# Substitutions in a minibinder for nucleolar protein 8

Our target is nucleolar protein 8 from Euacanthomorphacea.

Target sequence: IMSNRRTRLYVGGLSHTVTQKDLKDRFGKFGDVEDVELRIRRDTEGVPYKTFGYININISDANLKRCFSVLNKSKWKGGTLRIEIAKESFLQRRQREAAQTMSKSTIGVGQKRGEAKKEISDSRCLRSF

Starting binder: SELERTIRENFREMEMVVRENLPPGSADALIEELKSPGGRAFMRFLAEDVEIYEEIIDLLQEDPAKYAAIVSQLIAEHAEALANQ

Modelled complex:
């Protein structure tokens, strides 16, 4: 039995007429849709101009591949779907990696080109950021 | 190309969001940074990863002053990366 894994997908290229039920029905053919989030961007007058969403789905690796093959870049309800596996927040990852680098510098400085890095991190290559 | 169309579309949206959420002087300054070589490299980076782009737009709407500063910092990082090529 193929094991299902909880996967979070970004889904873009949606027309503003797409509902949560539409997404659940469309992706439900490939796995068990647990949750759908729609994001609608509006201008200052409240008029929608962009719609995208996130889907949490329990799905096997084989069916995830089929999902991408069938749905990605397909036209649907007036839009063209763009599907990606959702990632950790870019800014959170950047902040965590900066903290990890600083922690490693404190603990194991000599292990990573530390001798040369000492001079660089101290002044010149950084100058700022 | 598709990438170039995405860059133009994203820039138009980002310009609108920046102008709607920041004081005019600050908005003008950031838009000029986005047009710089570093800003163009940053916008290309965003066009290659739609989820990162959408995060940046959401955050600019939620806390404009804070995330305008972070965007300016990211632009500077991309400018430095270009200089080291």
């Amino acid at each position: 039995i193929m094991s299902n894994r909880r996967t979070r997908l970004y889904v873009g290229g949606l027309s503003h007429t797409v509902t949560q039920k539409d997404l659940k029905d469309r992706f439900g053919k490939f796995g068990d849709v647990e949750d759908v989030e729609l994001r609608i961007r509006r201008d200052t007058e409240g008029v929608p101009y962009k719609t995208f969403g996130y889907i949490n789905i329990n799905i096997s690796d084989a069916n995830l591949k089929r999902c991408f093959s069938v749905l990605n870049k397909s036209k649907w309800k007036g839009g063209t779907l763009r599907i990606e596996i959702a990632k950790e927040s870019f800014l959170q990852r950047r902040q965590r990696e900066a903290a990890q680098t600083m922690s490693k510098s404190t603990i194991g400085v000599g292990q990573k080109r530390g001798e040369a890095k000492k001079e660089i991190s101290d002044s010149r290559c950084l100058r700022s950021f | 190309s598709e990438l170039e169309r995405t860059i133009r579309e994203n820039f138009r949206e980002m310009e609108m969001v920046v102008r709607e959420n920041l004081p005019p002087g600050s908005a003008d300054a950031l838009i000029e940074e986005l047009k710089s070589p570093g800003g163009r490299a940053f916008m290309r980076f965003l066009a290659e990863d739609v989820e990162i782009y959408e995060e940046i737009i959401d955050l600019l709407q939620e806390d404009p002053a804070k995330y305008a500063a972070i965007v300016s910092q990211l632009i500077a990082e991309h400018a430095e990366a270009l200089a080291n090529q």

The structures and binding effects we discuss are all computed predictions, not experimental measurements.

## Trial 1: E13V

Swapped into the starting binder, our first template, E13V impairs predicted binding. On binder helix 1, E13 forms salt bridges with target R41 and K50, and both hydrogen-bonds to and rests against target Y49. Valine's side chain cannot supply those polar interactions, a likely explanation, though the variant cannot be placed reliably.

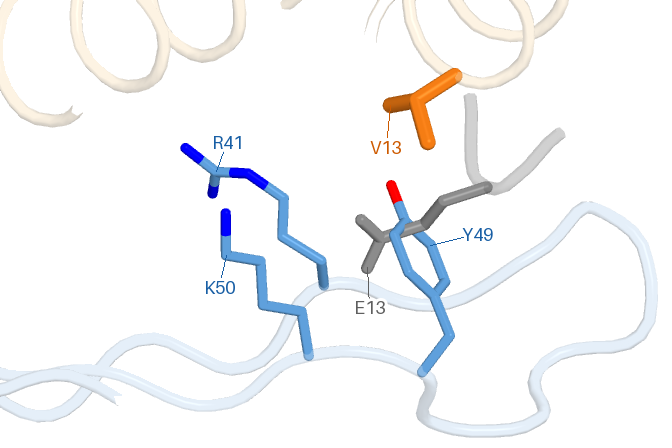
E13V beside target R41, Y49 and K50, with the old side chain gray, the new one orange and target residues blue. Throughout, dashed lines are the polar contacts of just the one model drawn; the text goes by what most predictions agree on, which may be fewer bonds.

## Trial 2: E13Y

A note on E13Y: predicted binding goes down sharply. Tyrosine can hydrogen-bond, but it is bulky and offers no negative charge to target R41 and K50. The binding geometry is again uncertain, so we can only infer that the charge matters.

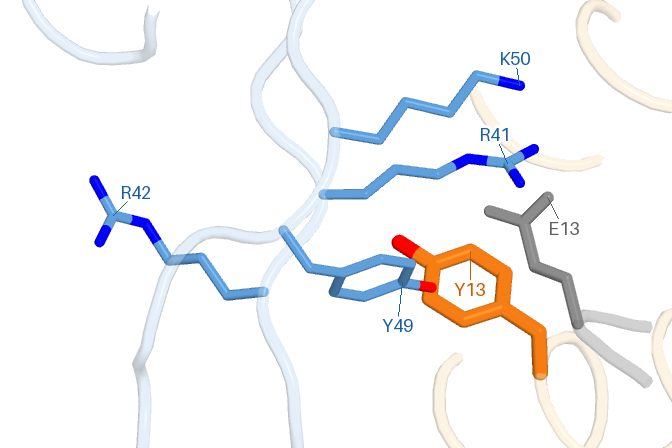
E13Y with target R41, R42, Y49 and K50.

## Trial 3: D58P

Consider D58P. Relative to the template, predicted affinity is lowered. On binder helix 4, D58 pairs with target R39 and R41. Proline removes the charge and tends to disrupt helices. Either could hurt, and we have no dependable model of this complex.

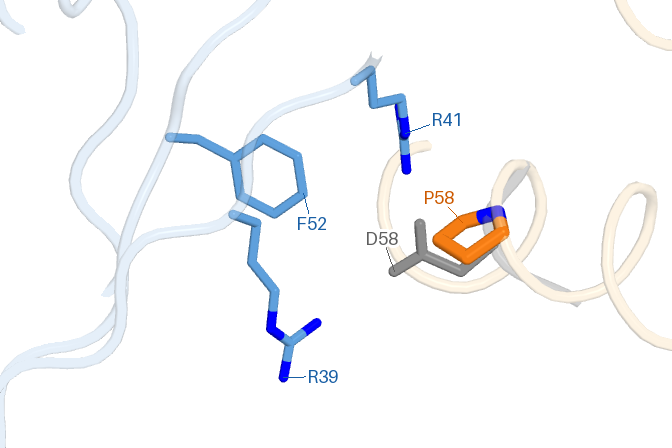
D58P laid onto the template's pose, near target R39, R41 and F52.

## Trial 4: E20M

With E20M, the binder is predicted to bind more tightly. Both side chains lie against target T44 from helix 1, though the binder repositions. Methionine may suit threonine's methyl group better than a carboxylate does. This variant becomes our template.

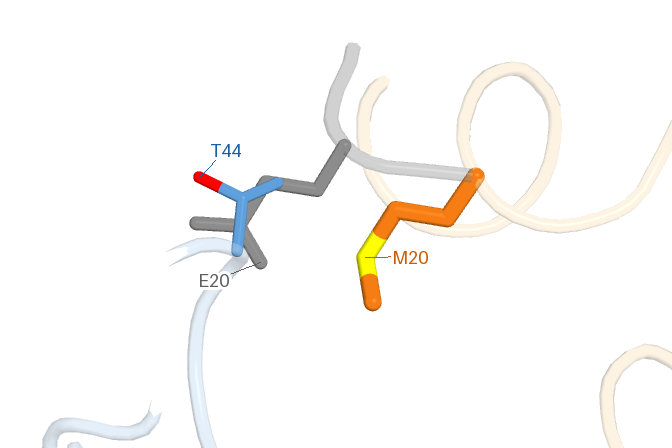
E20M next to target T44.

## Trial 5: M16Q

The predicted verdict on M16Q: binding worsens. On helix 1, M16 nestles against target D43, T44 and Y49. In a shifted pose, glutamine hydrogen-bonds to the backbone of target R42 but leaves Y49. The new bond apparently does not repay the lost packing against the ring.

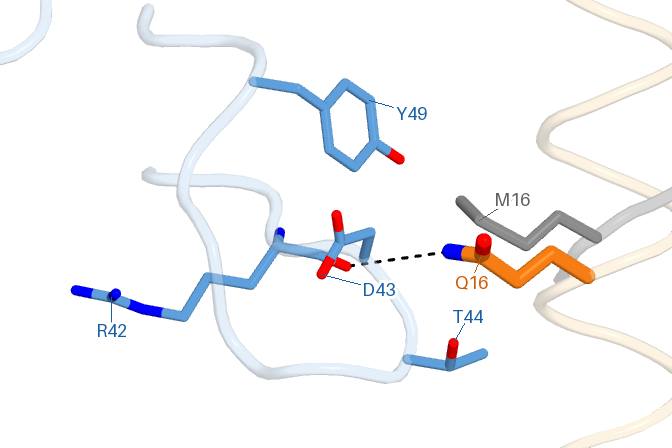
M16Q among target R42, D43, T44 and Y49.

## Trial 6: E51D

Swapped into the template, E51D leaves predicted binding about the same. The shorter acid on helix 4 trades target Y10 for Y54 and loses a salt bridge to target K87 as the binder moves. It keeps the hydrogen bond to K87's backbone and still sits near negatively charged target E84, which may explain why little changes. We keep E51.

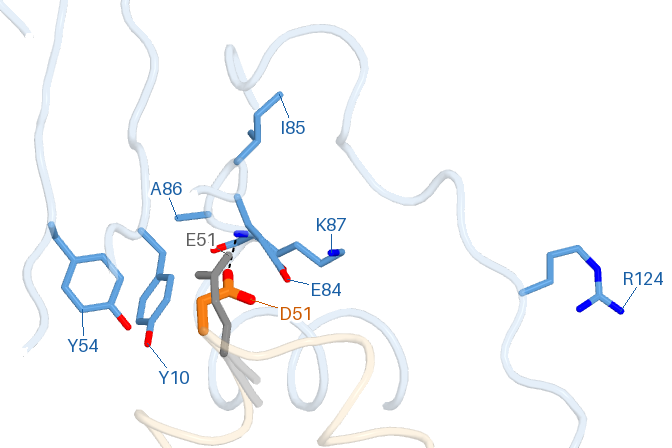
E51D with target Y10, Y54, E84, A86 and K87.

## Trial 7: M16N and D49E

A note on M16N with D49E: predicted binding goes down. Asparagine gives up methionine's contacts with target D43, T44 and Y49, while either acid at loop position 49 only grazes target K87. Binder F45 also slides from target F90 to F129. Lost packing at 16 would echo M16Q, but we cannot separate the substitutions.

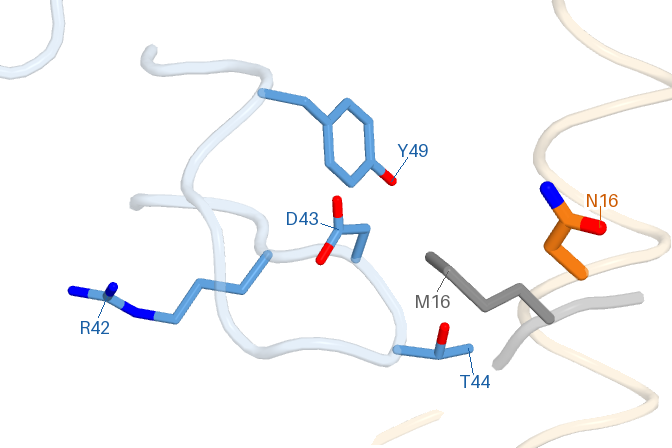
M16N near target R42, D43, T44 and Y49.

## Trial 8: L74F

Consider L74F. Relative to the template, modelled affinity is raised. On helix 5, leucine sits against target F90 and R94, whereas phenylalanine merely brushes R94. As the binder resettles, its Q73 gains a hydrogen bond to R94, but its E13 loses the bridge to target R41 and its Y67 leaves target L91. These contacts do not readily explain the gain. We carry F74 forward.

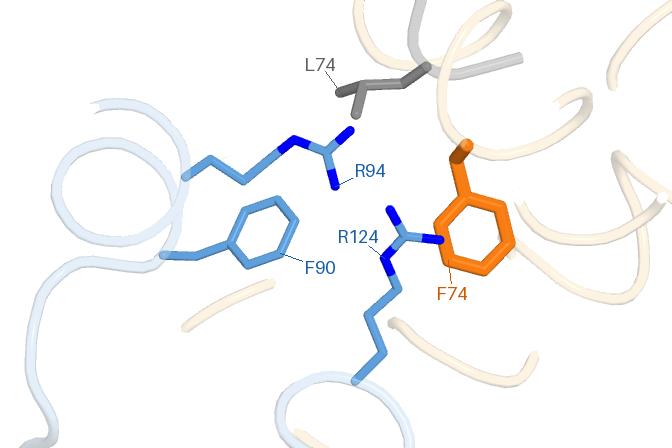
L74F with target F90, R94 and R124.

## Trial 9: E48W

With E48W, the binder is expected to bind far less tightly. On helix 3, E48 has no persistent partner, while tryptophan leans on target R93. But the pose changes: binder D49 and E51 lose their bonds to target K87, and binder I56 leaves target F90. The large ring probably unseats its neighbors.

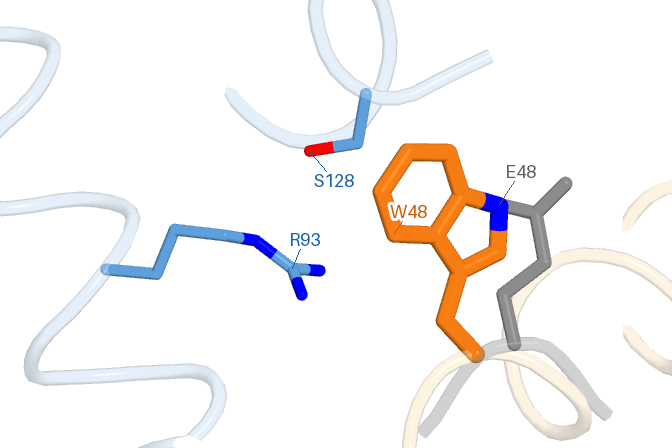
E48W near target R93 and S128, with the old binder laid onto the new pose.

## Trial 10: M20L and E51R

The computed verdict on M20L with E51R: binding worsens. In an altered pose, leucine keeps target T44, but binder positions 16 and 20 both lose target D43. Arginine retains the hydrogen bond to target K87's backbone, yet brings positive charge beside target R8. Lost packing, repulsion or both could be responsible.

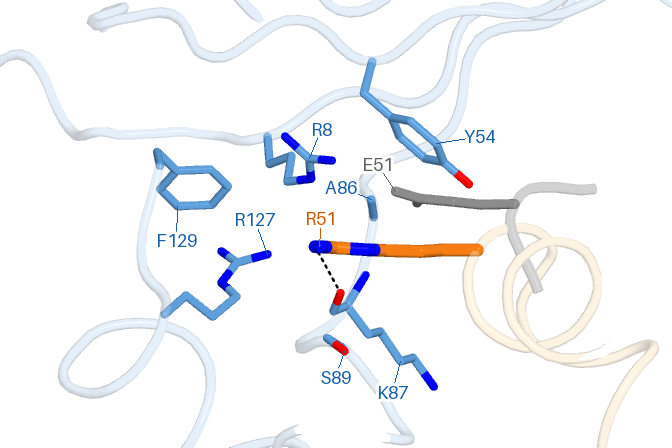
E51R among target R8, Y54, A86, K87 and S89.

## Trial 11: D58E

Swapped into the template, D58E impairs predicted binding. Aspartate bridges target R39 and R41, while glutamate holds only R39. The binder shifts, and although its E13 regains R41, its E54 loses a backbone hydrogen bond to that arginine. Charge alone seems insufficient here; length matters too.

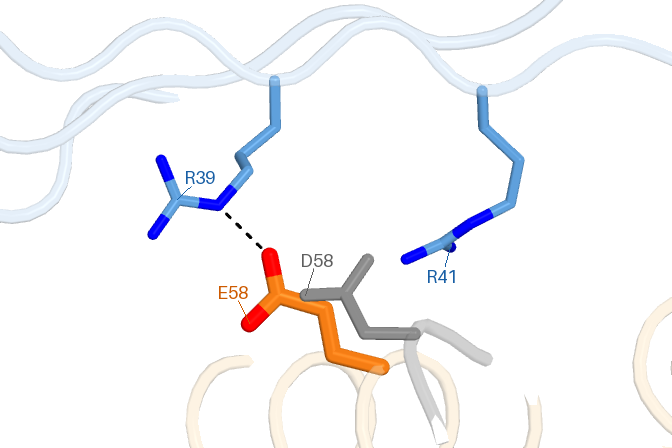
D58E facing target R39 and R41.

## Trial 12: E77I

A note on E77I: modelled binding goes down. The salt bridge from helix 5 to target R94 disappears, and isoleucine finds no lasting partner. The binder moves, gaining some contacts but losing others at target K87, S89 and F90. The bridge plausibly steadies this side of the interface.

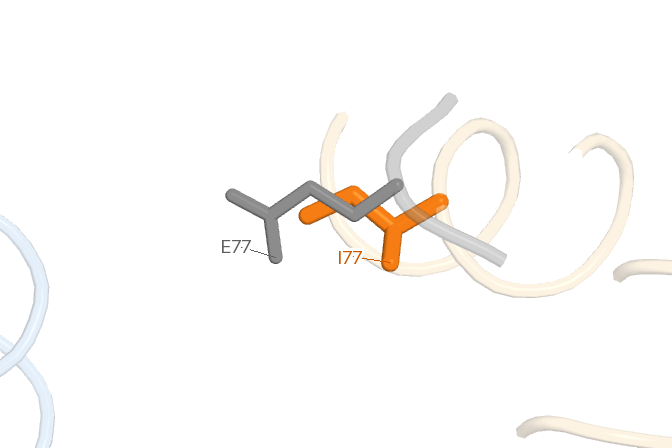
E77I, with the old binder laid onto the new pose and no target residue close enough to draw.

## Trial 13: E51Q

Consider E51Q. Relative to the template, predicted affinity is raised. Glutamine preserves the contacts with target A86 and the K87 backbone. It adds packing against target Y10 and K87, plus hydrogen bonds to target E84 and the I85 backbone. The likely reason is that an amide keeps glutamate's reach while donating hydrogen bonds, which a carboxylate cannot do. Q51 joins the template.

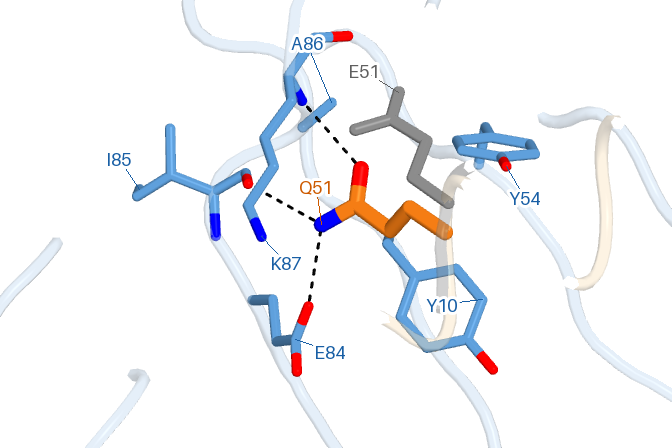
E51Q with target Y10, E84, I85, A86 and K87.

## Trial 14: Q51N

With Q51N, the binder is predicted to bind less tightly. Asparagine still touches target Y10 and A86, but the hydrogen bonds to target E84, I85 and K87 are gone, as is binder D49's bridge to K87. Shortening the acid here is tolerated, but the amide seems to need its full length.

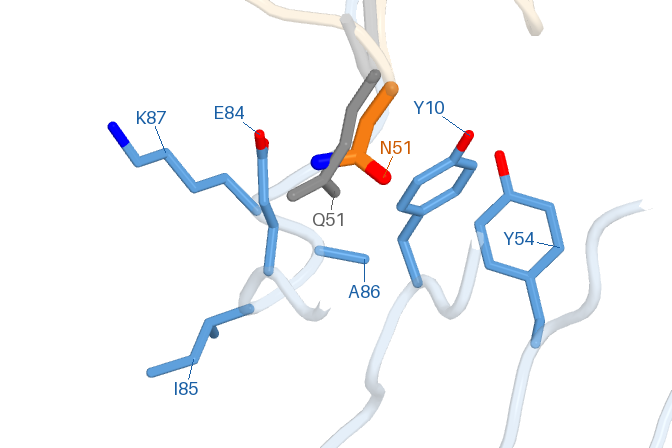
Q51N with target Y10, E84, I85, A86 and K87.

## Trial 15: I57L

The predicted verdict on I57L: binding holds about steady. Either isomer on helix 4 rests against target R41, suggesting that the exact branching matters little. The template keeps I57.

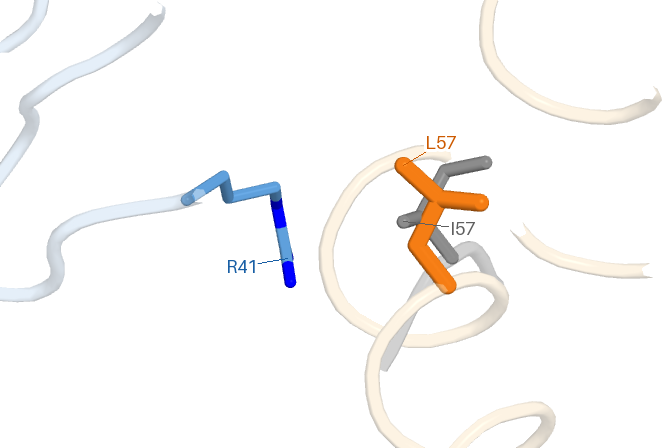
I57L alongside target R41.

## Trial 16: E55V and H78V

Swapped in together, E55V and H78V greatly impair predicted binding. On helix 4, E55 hydrogen-bonds to target S89 and the backbone of F90 and L91; valine retains only packing against L91. On helix 5, position 78 loses just a glancing contact with target L126. The binder shifts, and its F45 and I56 leave F90. E55V is the likelier cause, though it is not tested alone.

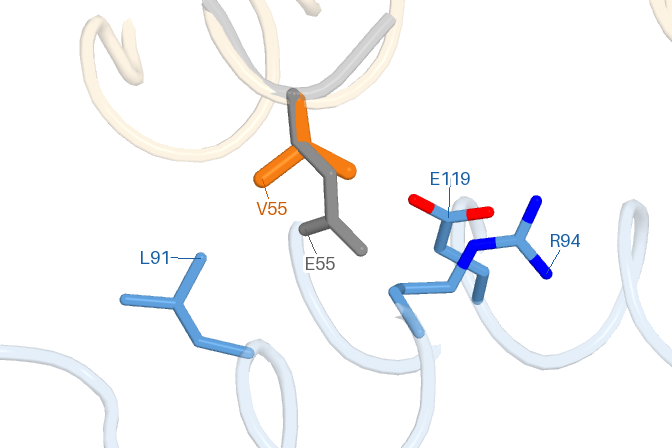
E55V near target L91, R94 and E119, with the old binder laid onto the new pose.

## Trial 17: F45W

A note on F45W: predicted binding stays roughly put. Either ring on helix 3 covers target F90, while the other target partner changes from F129 to L126. The extra bulk seems to add little, and we keep F45.

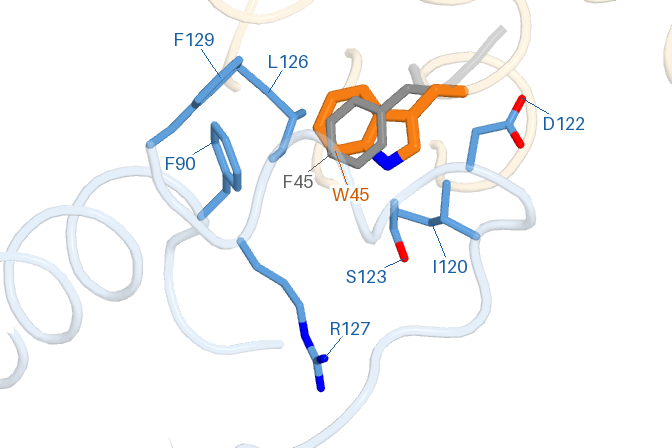
F45W among target F90, L126 and F129.

## Trial 18: L59A and F74L

Consider L59A with F74L. Relative to the template, computed affinity is raised. Alanine on helix 4 scarcely reaches target L91, but binder I56 and Y67 now meet it. Leucine at 74 exchanges target F129 for F90 and R94. Since phenylalanine is favored there in trial 8, the preference may depend on its surroundings, or L59A may outweigh a cost. We cannot apportion the credit, and both substitutions go forward.

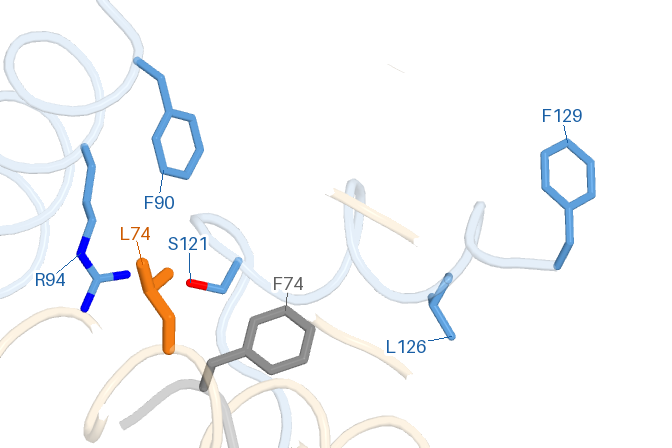
F74L with target F90, R94 and F129.

## Trial 19: Y67F

With Y67F, the binder is predicted to bind about as tightly. Despite a change in pose, either ring on helix 5 lies against target L91, so the hydroxyl looks dispensable. We retain Y67.

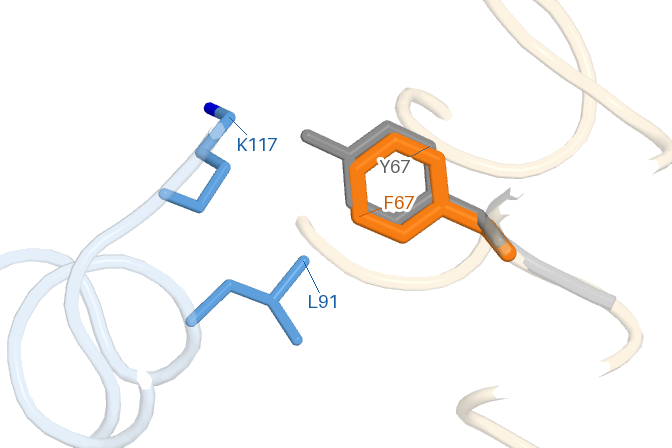
Y67F near target L91 and K117.

## The design with E20M, E51Q and L59A

Our best design comes from trial 18, and its predicted binding is far better than that of the starting binder. It carries E20M, E51Q and L59A, with position 74 back at leucine, and its interface is modelled with confidence.

Final binder: SELERTIRENFREMEMVVRMNLPPGSADALIEELKSPGGRAFMRFLAEDVQIYEEIIDALQEDPAKYAAIVSQLIAEHAEALANQ

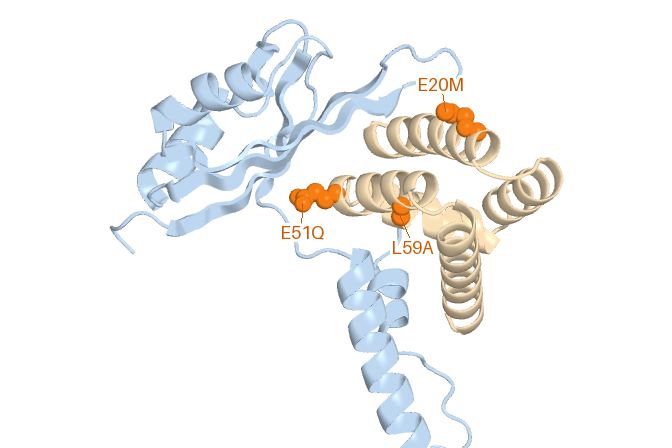
The whole final complex, with the target pale blue, the binder pale orange and the side chains that differ from the start as orange spheres.

So what does this target want? First, the predictions favor acids facing its basic residues: binder E13 and E54 at target R41 and K50, the short D58 at target R39 and R41, and E77 at target R94.

Second, they favor polar side chains long enough to reach its backbone. Binder Q51 serves the target stretch from E84 to K87, and binder E55 serves S89 to L91.

Third, they favor nonpolar packing. Methionines at binder positions 16 and 20 cover target D43, T44 and Y49, while binder F45, I52, I56, Y67 and L74 gather around target F90 and L91. Positions 45, 57 and 67 tolerate a similar side chain, and alanine at 59 is supported only in combination with L74.

Finally, the predictions argue against removing the charge at binder positions 13, 58 or 77, lengthening 58, shortening the amide at 51, making 16 polar or placing tryptophan at 48. Arginine at 51 and valine at 55 also look unfavorable, though that evidence comes from paired substitutions.